# Recognition of a Galactose Oxidase Surface by a 65-Residue Minibinder

The target is galactose oxidase from a Candidatus Rokubacteria bacterium, possibly a single domain of it. Both the structures and the verdicts on binding below are computed, the verdicts being drawn from modelled complexes and how their interfaces score; nothing here was measured.

Target sequence: MGGRLYVAGGYTGGRVSWTVQRTVYEYDDARSSWATRAPLRMARGGLAMVALGGRLHVVGGSSEGATNAHEVYDPAADRWSEAPPMPTARDHLTAVAFQGRLWAIGGRTSFMGTQYPTVEIFDPATDAWSTGTPLPVGRGGLAAAVLGDAVFVFGGEAPLRIFSATEMYEVAGNRWIGKDPMRTPRHGIGAVAVGGKIYLPGGATEPGFARTDVNEAYSP

Starting binder, the first template: MTLESFRKSFELIDESKDDDIEIFVFRGPDFDIVLFFEKDRLKAAFPASKDGGYYSKDISVALLR

In silico complex, binder last:
Amino acid sequence: MGGRLYVAGGYTGGRVSWTVQRTVYEYDDARSSWATRAPLRMARGGLAMVALGGRLHVVGGSSEGATNAHEVYDPAADRWSEAPPMPTARDHLTAVAFQGRLWAIGGRTSFMGTQYPTVEIFDPATDAWSTGTPLPVGRGGLAAAVLGDAVFVFGGEAPLRIFSATEMYEVAGNRWIGKDPMRTPRHGIGAVAVGGKIYLPGGATEPGFARTDVNEAYSP
Amino acid sequence: MTLESFRKSFELIDESKDDDIEIFVFRGPDFDIVLFFEKDRLKAAFPASKDGGYYSKDISVALLR
Repeated sequence: MGGRLYVAGGYTGGRVSWTVQRTVYEYDDARSSWATRAPLRMARGGLAMVALGGRLHVVGGSSEGATNAHEVYDPAADRWSEAPPMPTARDHLTAVAFQGRLWAIGGRTSFMGTQYPTVEIFDPATDAWSTGTPLPVGRGGLAAAVLGDAVFVFGGEAPLRIFSATEMYEVAGNRWIGKDPMRTPRHGIGAVAVGGKIYLPGGATEPGFARTDVNEAYSP
Repeated sequence: MTLESFRKSFELIDESKDDDIEIFVFRGPDFDIVLFFEKDRLKAAFPASKDGGYYSKDISVALLR
């Protein structure tokens, strides 16, 4: 049984000028094409999108500054609805679905602004946010993935550094534990768990908008 | 969702393999996309730069099951 693949938001334009996007695409396997779906209510880049409970959740991002906005997509209705916002506005955060809840992790107010270690957790059963154990060090442009019973966080940046750090959230101890770092420090990366590994495609090795095509695998 | 449907309509930019995980990069409308297949099943996806450039458009991808 194949899943439904969605792509949302982002920026268009070049390194000098950008326009935030509302566009949502779903891949139509039968037609071998990308179909446009109902757009986001708020155009934003640097957002996090997570599948949870048969719906898509979009949190954070930047439009005219970092936002705490939270939208939920109902695929059956093809409609986005407003949901309780994150307590902390941030862009270039990461997010995962973990143990039936949405974890919004890290992020920042701007490249030179506050770099958050903040973890905020949305419970769809109560329609409410709570605070999780923060990361050891605040950063934006980080990535997260769930493997087994743990959340892993990789990389990211702050104004004067690019992180190679790998941290694992240990449920039993309610703490983040340092693990083997990435071989190449990166930010703006992805993290995808497949085949018992976490792949870390793309991203940038320098502060700002420099990019690389490095792809790395983490084995726990 | 199938690798064949992507191959039918979209330009394959790159491909690689790690054990049983096959990794493909396809050209999309406003983004490129990295697809991770295991035993012919799509397991995960990640957006990539479109125009051969190195920057992320800071878009997000989700696979809803």

## Round 1: positions 31, 35, 36 and 57

The replacements are F31->Y, L35->Y, F36->M and K57->I. In the template, F31 lies against the target's V7, Y25 and W34, and F36 covers its V192, V194 and Y199. L35 and K57 make only slight contact, with L5 and Y11 respectively.

The combined change seems to hurt, and the predicted loss is large. The template stays as it was. The model no longer settles on a placement for the binder, so no new contacts can be read. Trading the broad ring of F36 for a flexible methionine may contribute, but the set cannot be separated.

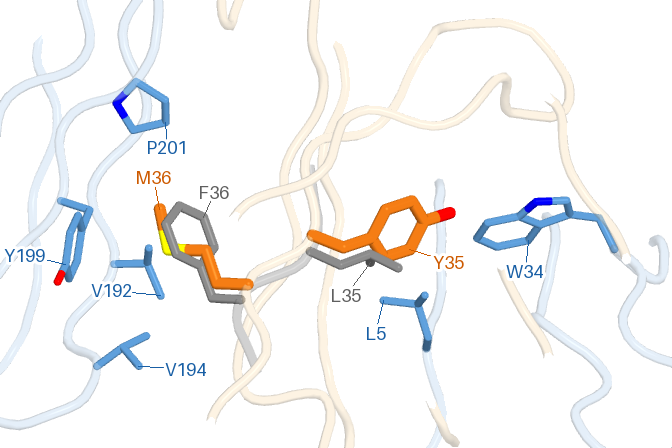
Replacements F36->M and L35->Y near target residues L5, W34, V192, V194, Y199 and P201, with the old side chains gray, the new ones orange and the target's residues blue. In every panel, a dashed line is a polar contact in that particular model; some don't hold up in repeat predictions, and the text doesn't count them.

## Round 2: positions 36, 55, 60 and 64

Here F36->H, Y55->T, S60->T and L64->F are made together. F36 sits on the target's V192, V194 and Y199, while Y55 grazes G13 and R211. S60 pairs backbone to backbone with A8, and its side chain hydrogen-bonds to the backbone of L47. L64 pairs with R4 and fills a patch formed by Y6, A51, G54, R55, L56 and P75.

The variant is annotated, by prediction, as affinity-lowering, and plainly so; the template is kept. Yet H36, T60 and F64 hold nearly all the old contacts. One possible cost is the polar ring of H36 against two valines, though the contacts do not prove it.

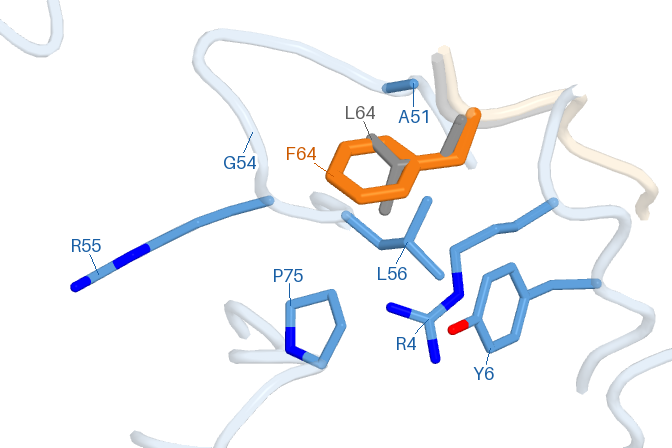
Replacement L64->F beside target residues R4, Y6, A51, G54, R55, L56 and P75.

## Round 3: positions 9, 18, 61 and 64

This round combines S9->N, D18->L, V61->F and L64->E. The side chain of S9 hydrogen-bonds to the backbone of the target's S32. D18 forms a salt bridge with K197 and a hydrogen bond with Y199. V61 leans on V7, and L64 fills the patch around Y6 and L56.

Should this set be adopted, the target is expected to be held more weakly, by a plain margin, so the template does not change. N9 still bonds to S32 and F61 still meets V7. L18 has no charge to offer K197, and E64 keeps its backbone pairing but touches only R4. Losing the charge pair and the greasy contact together probably explains the result.

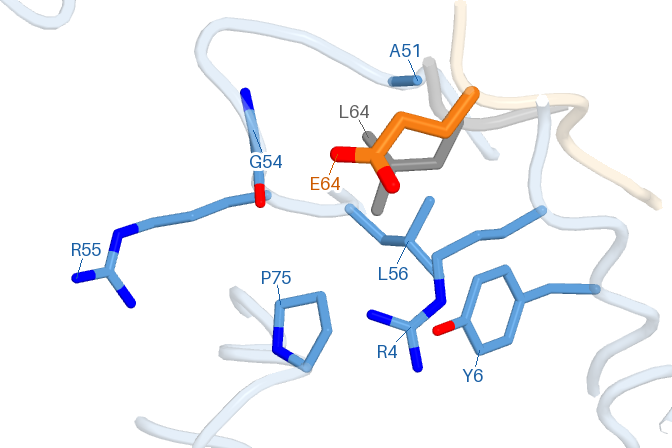
Replacement L64->E beside target residues R4, Y6, A51, G54, R55, L56 and P75.

## Round 4: positions 18, 42, 58 and 62

The replacements are D18->E, L42->S, D58->Q and A62->S. D18 again holds K197 and Y199, and L42 brushes L5. D58 contacts Y11 and H92, with a hydrogen bond to the latter. A62 pairs backbone to backbone with Y6 and rests on M49.

The change seems to hurt, a plain loss by prediction, and the template carries on. Q58 and S62 reproduce the contacts they inherit. E18 keeps its charge but, in the model, only rests on Y199; its longer side chain may fit the K197 site less well than aspartate does.

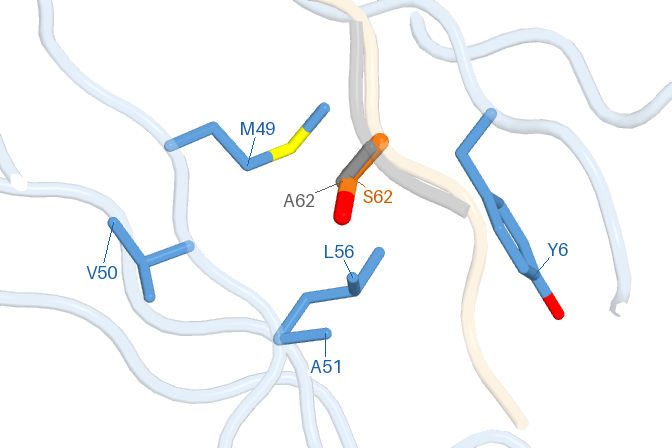
Replacement A62->S near target residues Y6, M49, V50, A51 and L56.

## Round 5: positions 6, 28, 44 and 61

Now F6->W, G28->E, A44->E and V61->P are tried. F6 gives a backbone hydrogen bond to the target's Y27 and stacks its side chain against Y27 and W34. G28 only grazes W34, A44 rests on V192, and V61 on V7.

The variant is annotated as affinity-lowering, with a large predicted drop, and the template is retained. W6 reaches L5 as well as Y27 and W34, but the backbone bond to Y27 is gone. E28 gains a hydrogen bond to W34, P61 makes only light contact, and E44 lies against V192 and V194. A charge placed on two valines is a plausible liability, though not an isolated one.

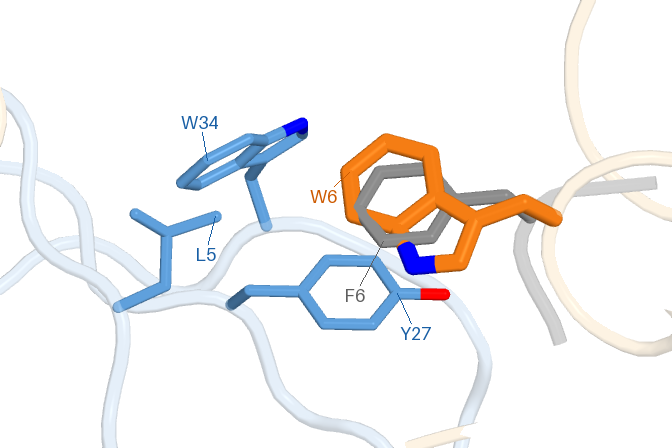
Replacement F6->W beside target residues L5, Y27 and W34.

## Round 6: positions 9, 29, 59 and 63

The set is S9->T, P29->F, I59->V and L63->D. S9 bonds to the backbone of S32, P29 lies on Y25 and W34, I59 touches V7, G9 and G10, and L63 sits against G3 and L5.

Should these replacements be adopted, the model expects a plainly weaker hold on the target. None is carried forward. T9 and F29 keep their contacts, while V59 keeps only V7. D63 gains a hydrogen bond to the backbone of R4 but leaves L5. A charged group where leucine met leucine is a likely weakness.

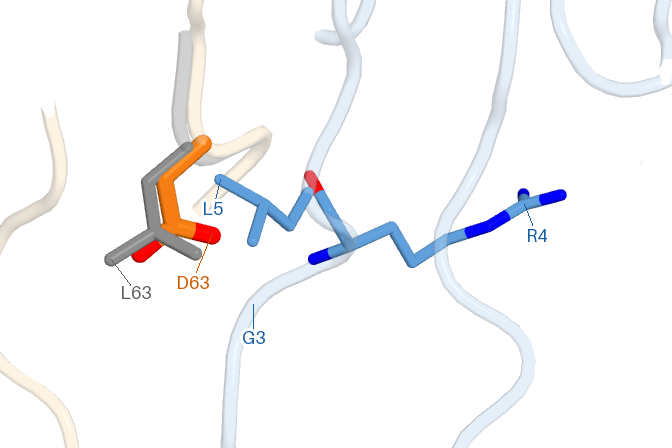
Replacement L63->D beside target residues G3, R4 and L5.

## Round 7: positions 19, 31, 46 and 63

D19->S, F31->Y, F46->Y and L63->Y come together. D19 makes a salt bridge with the target's K197. F31 touches V7, Y25 and W34; F46 covers I189, G190 and P201; L63 meets G3 and L5.

The change seems to hurt, and the predicted effect is large, so the template stands. Y63 adds a hydrogen bond to the backbone of G3, but S19 reaches nothing steadily, Y31 retains only V7, and Y46 loses I189. The lost charge pair with K197 is one reasonable contributor.

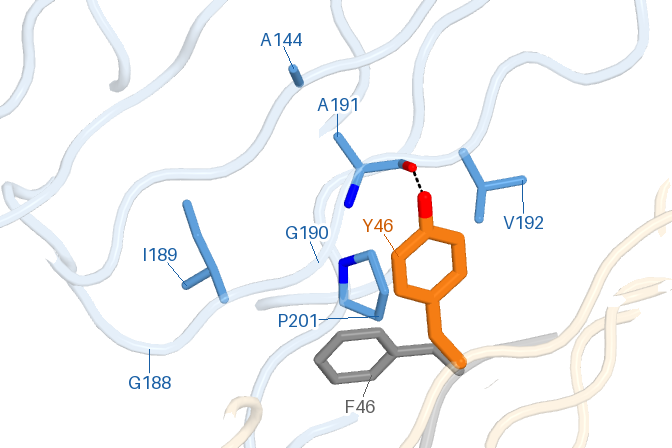
Replacement F46->Y near target residues A144, G188, I189, G190, A191, V192 and P201.

## Round 8: positions 48, 53, 59 and 60

The replacements are A48->V, G53->M, I59->V and S60->A. A48 and G53 have no steady target contact. I59 touches V7, G9 and G10, and S60 combines its backbone pairing to A8 with a side-chain bond to the backbone of L47.

The variant is annotated as affinity-enhancing, a plain predicted gain, and all four replacements enter the template. V59 keeps the contacts of I59. A60 gives up the side-chain bond but keeps the pairing and lies against L47, A48 and M49. A small nonpolar side chain may suit this stretch better than a hydroxyl, though the gain belongs to the set.

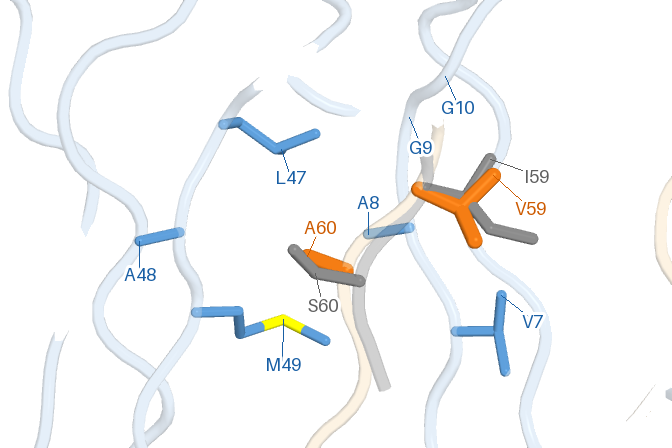
Replacements S60->A and I59->V beside target residues V7, A8, G9, G10, L47, A48 and M49.

## Round 9: positions 10, 30, 42 and 60

F10->L, D30->E, L42->Q and A60->S are made on the new template. F10 spans the target's Y27, S32, S33 and W34. D30 hydrogen-bonds to Y25, L42 brushes L5, and A60 lies along L47, A48 and M49.

Should this set be adopted, the target is predicted to be held much more weakly; the template remains. L10 reaches only Y27, E30 loses its bond to Y25, and S60 regains its bond to L47 but leaves A48 and M49. Leucine at position 10 offers neither an aromatic ring nor a hydrogen bond, which may be part of the cost.

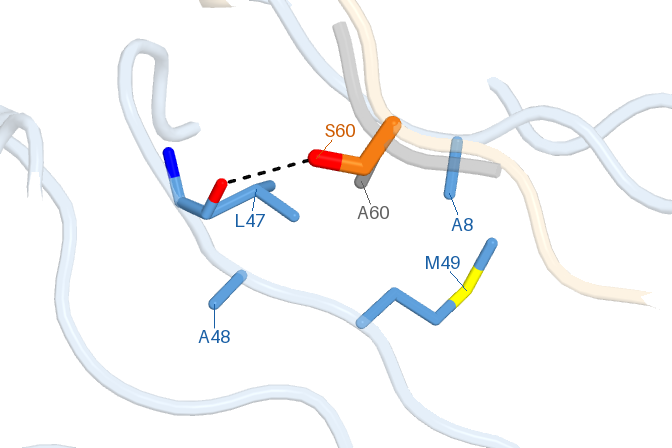
Replacement A60->S beside target residues A8, L47, A48 and M49.

## Round 10: positions 41, 56, 59 and 60

This set is R41->L, S56->A, V59->I and A60->I. The side chain of R41 bonds to the backbone of the target's M1. S56 pairs backbone to backbone with G188, and its side chain bonds to the backbone of G188, I189 and G190. V59 and A60 sit as before.

The change seems to hurt, plainly but not drastically by prediction, and the template is unchanged. I59 keeps only V7, and I60 holds its pairing to A8. L41 and A56 cannot make the side-chain hydrogen bonds they replace, a likely part of the loss.

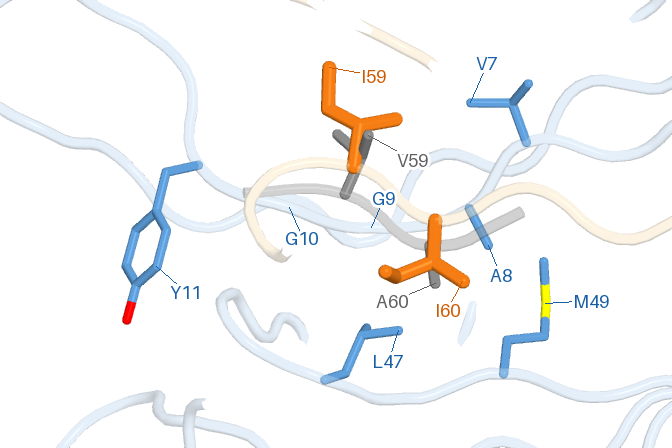
Replacements A60->I and V59->I near target residues V7, A8, G9, G10, Y11, L47 and M49.

## Round 11: positions 2, 9, 10 and 51

T2->S, S9->G, F10->Q and D51->E are combined. T2 gives a backbone hydrogen bond to the target's D29, S9 bonds to the backbone of S32, F10 spans Y27 to W34, and D51 grazes R211.

The variant is annotated as affinity-enhancing, again a plain predicted gain, and all four replacements join the template. S2 keeps its bond, while G9 has little contact left. Q10 still lies on Y27 and adds hydrogen bonds to the backbone of S32 and to W34. Those polar contacts may repay the lost ring, though the set does not isolate them.

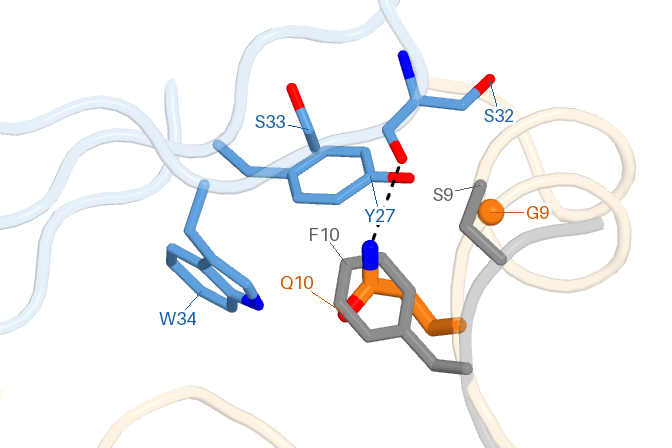
Replacements F10->Q and S9->G near target residues Y27, S32, S33 and W34.

## Round 12: positions 6, 60, 62 and 64

The replacements are F6->R, A60->Q, A62->V and L64->S. F6 stacks on Y27 and W34. A60, A62 and L64 pair through their backbones with the target's A8, Y6 and R4, and L64 also fills the patch around L56 and P75.

Should they be adopted, the target is expected to be held far more weakly, and the template stays. The model finds no settled placement, so individual contacts cannot be compared. Losing nonpolar bulk at both positions 6 and 64 is a plausible cause.

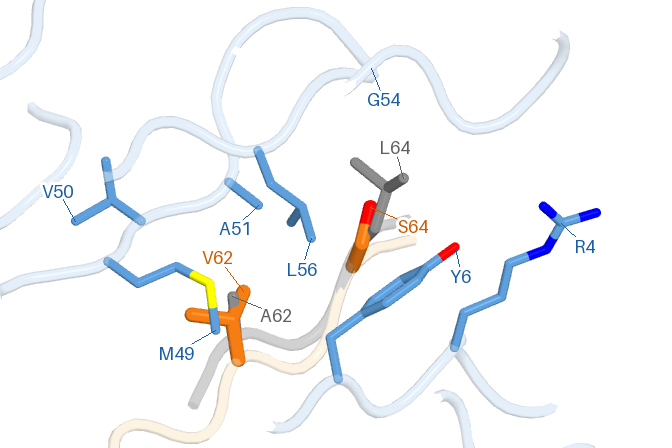
Replacements A62->V and L64->S near target residues R4, Y6, M49, V50, A51, G54 and L56.

## Round 13: positions 5, 57, 59 and 62

Here S5->E, K57->A, V59->I and A62->R are tried. S5 is densely bonded: its backbone to Y27 and S32, its side chain to Y27, D29 and S32. K57 touches G188, V59 meets V7, G9 and G10, and A62 pairs with Y6 and rests on M49.

The change seems to hurt, with a large predicted loss, and the template is kept. E5 retains only a backbone bond to S32, and R62 touches G3 instead of pairing with Y6. A negative side chain facing the target's negative D29 is a likely source of trouble.

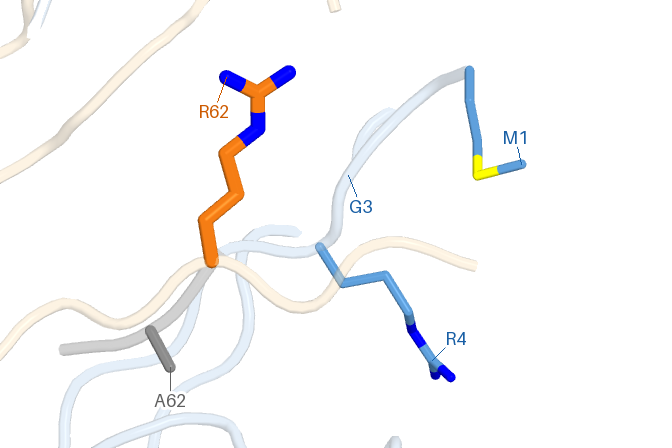
Replacement A62->R beside target residues M1, G3 and R4, with the old binder laid onto the new pose.

## Round 14: positions 1, 21, 46 and 57

The set is M1->L, I21->V, F46->T and K57->P. M1 touches the target's R4, L5, Y27 and D29. I21 lies on V194 and Y199, F46 on I189, G190 and P201, and K57 on G188.

The variant is annotated as affinity-enhancing, a plain gain by prediction, and all four replacements enter the template. L1 meets G3, L5 and D29, V21 keeps both its contacts, and T46 exchanges I189 for V192. P57 touches nothing steadily. These contacts shift more than they grow, so they do not clearly explain the gain.

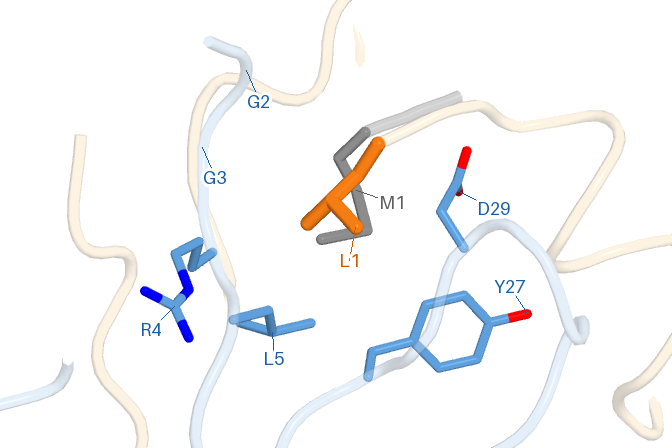
Replacement M1->L near target residues G2, G3, R4, L5, Y27 and D29.

## Round 15: positions 15, 31, 55 and 60

E15->M, F31->W, Y55->R and A60->P are made together. E15 and Y55 have no steady contact. F31 touches V7, Y25 and W34, and A60 pairs with A8 while lying against L47, A48 and M49.

Should this set be adopted, a plainly weaker hold on the target is predicted, and the template does not change. W31 and P60 keep the contacts they inherit, M15 adds none, and R55 makes only faint ones. The contacts leave this loss unexplained.

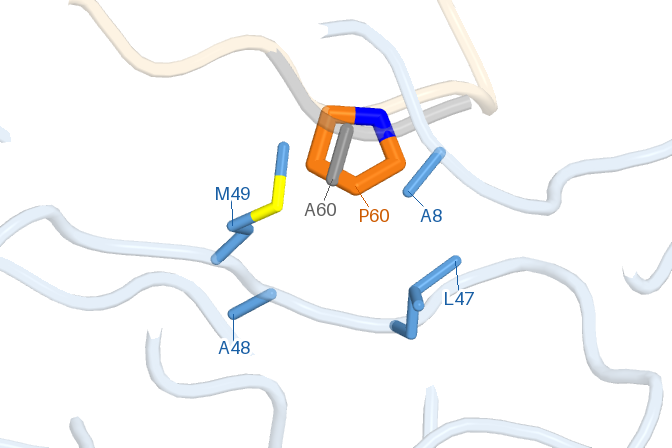
Replacement A60->P beside target residues A8, L47, A48 and M49.

## Round 16: positions 1, 6, 14 and 29

The replacements are L1->A, F6->T, D14->Q and P29->N. L1 touches G3, L5 and D29. F6 bonds through its backbone to Y27 and stacks on it, P29 lies on Y25 and W34, and D14 has no steady contact.

The change seems to hurt, a large loss by prediction, and none of it is kept. None of the four new residues holds a steady target contact. The loss of nonpolar bulk at positions 1 and 6 probably matters, although P29->N may contribute too.

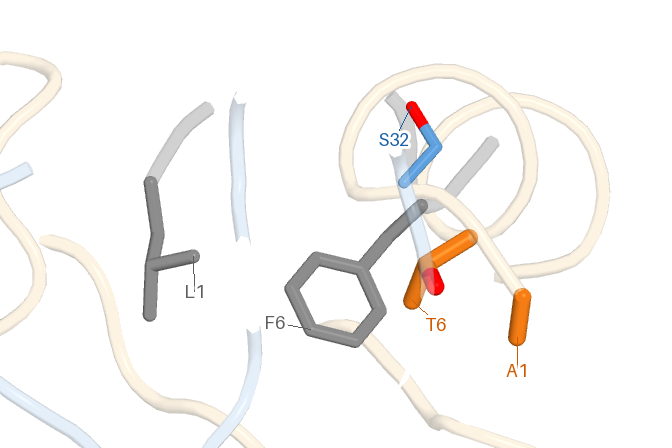
Replacements L1->A and F6->T near target residue S32, with the old binder laid onto the new pose.

## The best design

The best design is the template formed in Round 14, which also carries the replacements from Rounds 8 and 11. It is predicted to be far better than the starting binder, and its modelled interface is confident.

Final binder sequence: LSLESFRKGQELIDESKDDDVEIFVFRGPDFDIVLFFEKDRLKAATPVSKEGMYYSPDVAVALLR

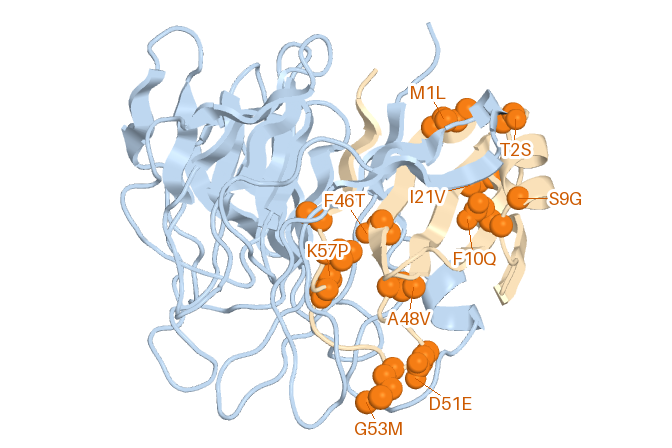
The whole final complex, with the target pale blue, the binder pale orange and the side chains that differ from the start shown as orange spheres.

## What this target wants from a binder

Every round changed four positions at once, so these lessons are what the predictions favor, not isolated effects.

The binder's last strand runs along the target's R4, Y6 and A8. The predictions favor small alanines at positions 60 and 62 and leucines at 63 and 64. Every other residue tried at 62, 63 or 64 came in a losing set, as did every replacement of A60. Charge is best avoided here.

Against Y25, Y27 and W34, they favor phenylalanine at 6 and 31 and proline at 29. Position 10 tolerates glutamine, which can hydrogen-bond, while leucine there came with a large loss. Position 5 suits a small serine; glutamate beside D29 is a poor prospect.

Near K197, aspartates at 18 and 19 supply the matching charge, and neither leucine nor the longer glutamate served at 18. Phenylalanine at 36 is favored over methionine or histidine on the V192, V194 and Y199 surface. Leucine at 1, valine at 21 and threonine at 46 arrived together in a winning set, so their separate worth remains open.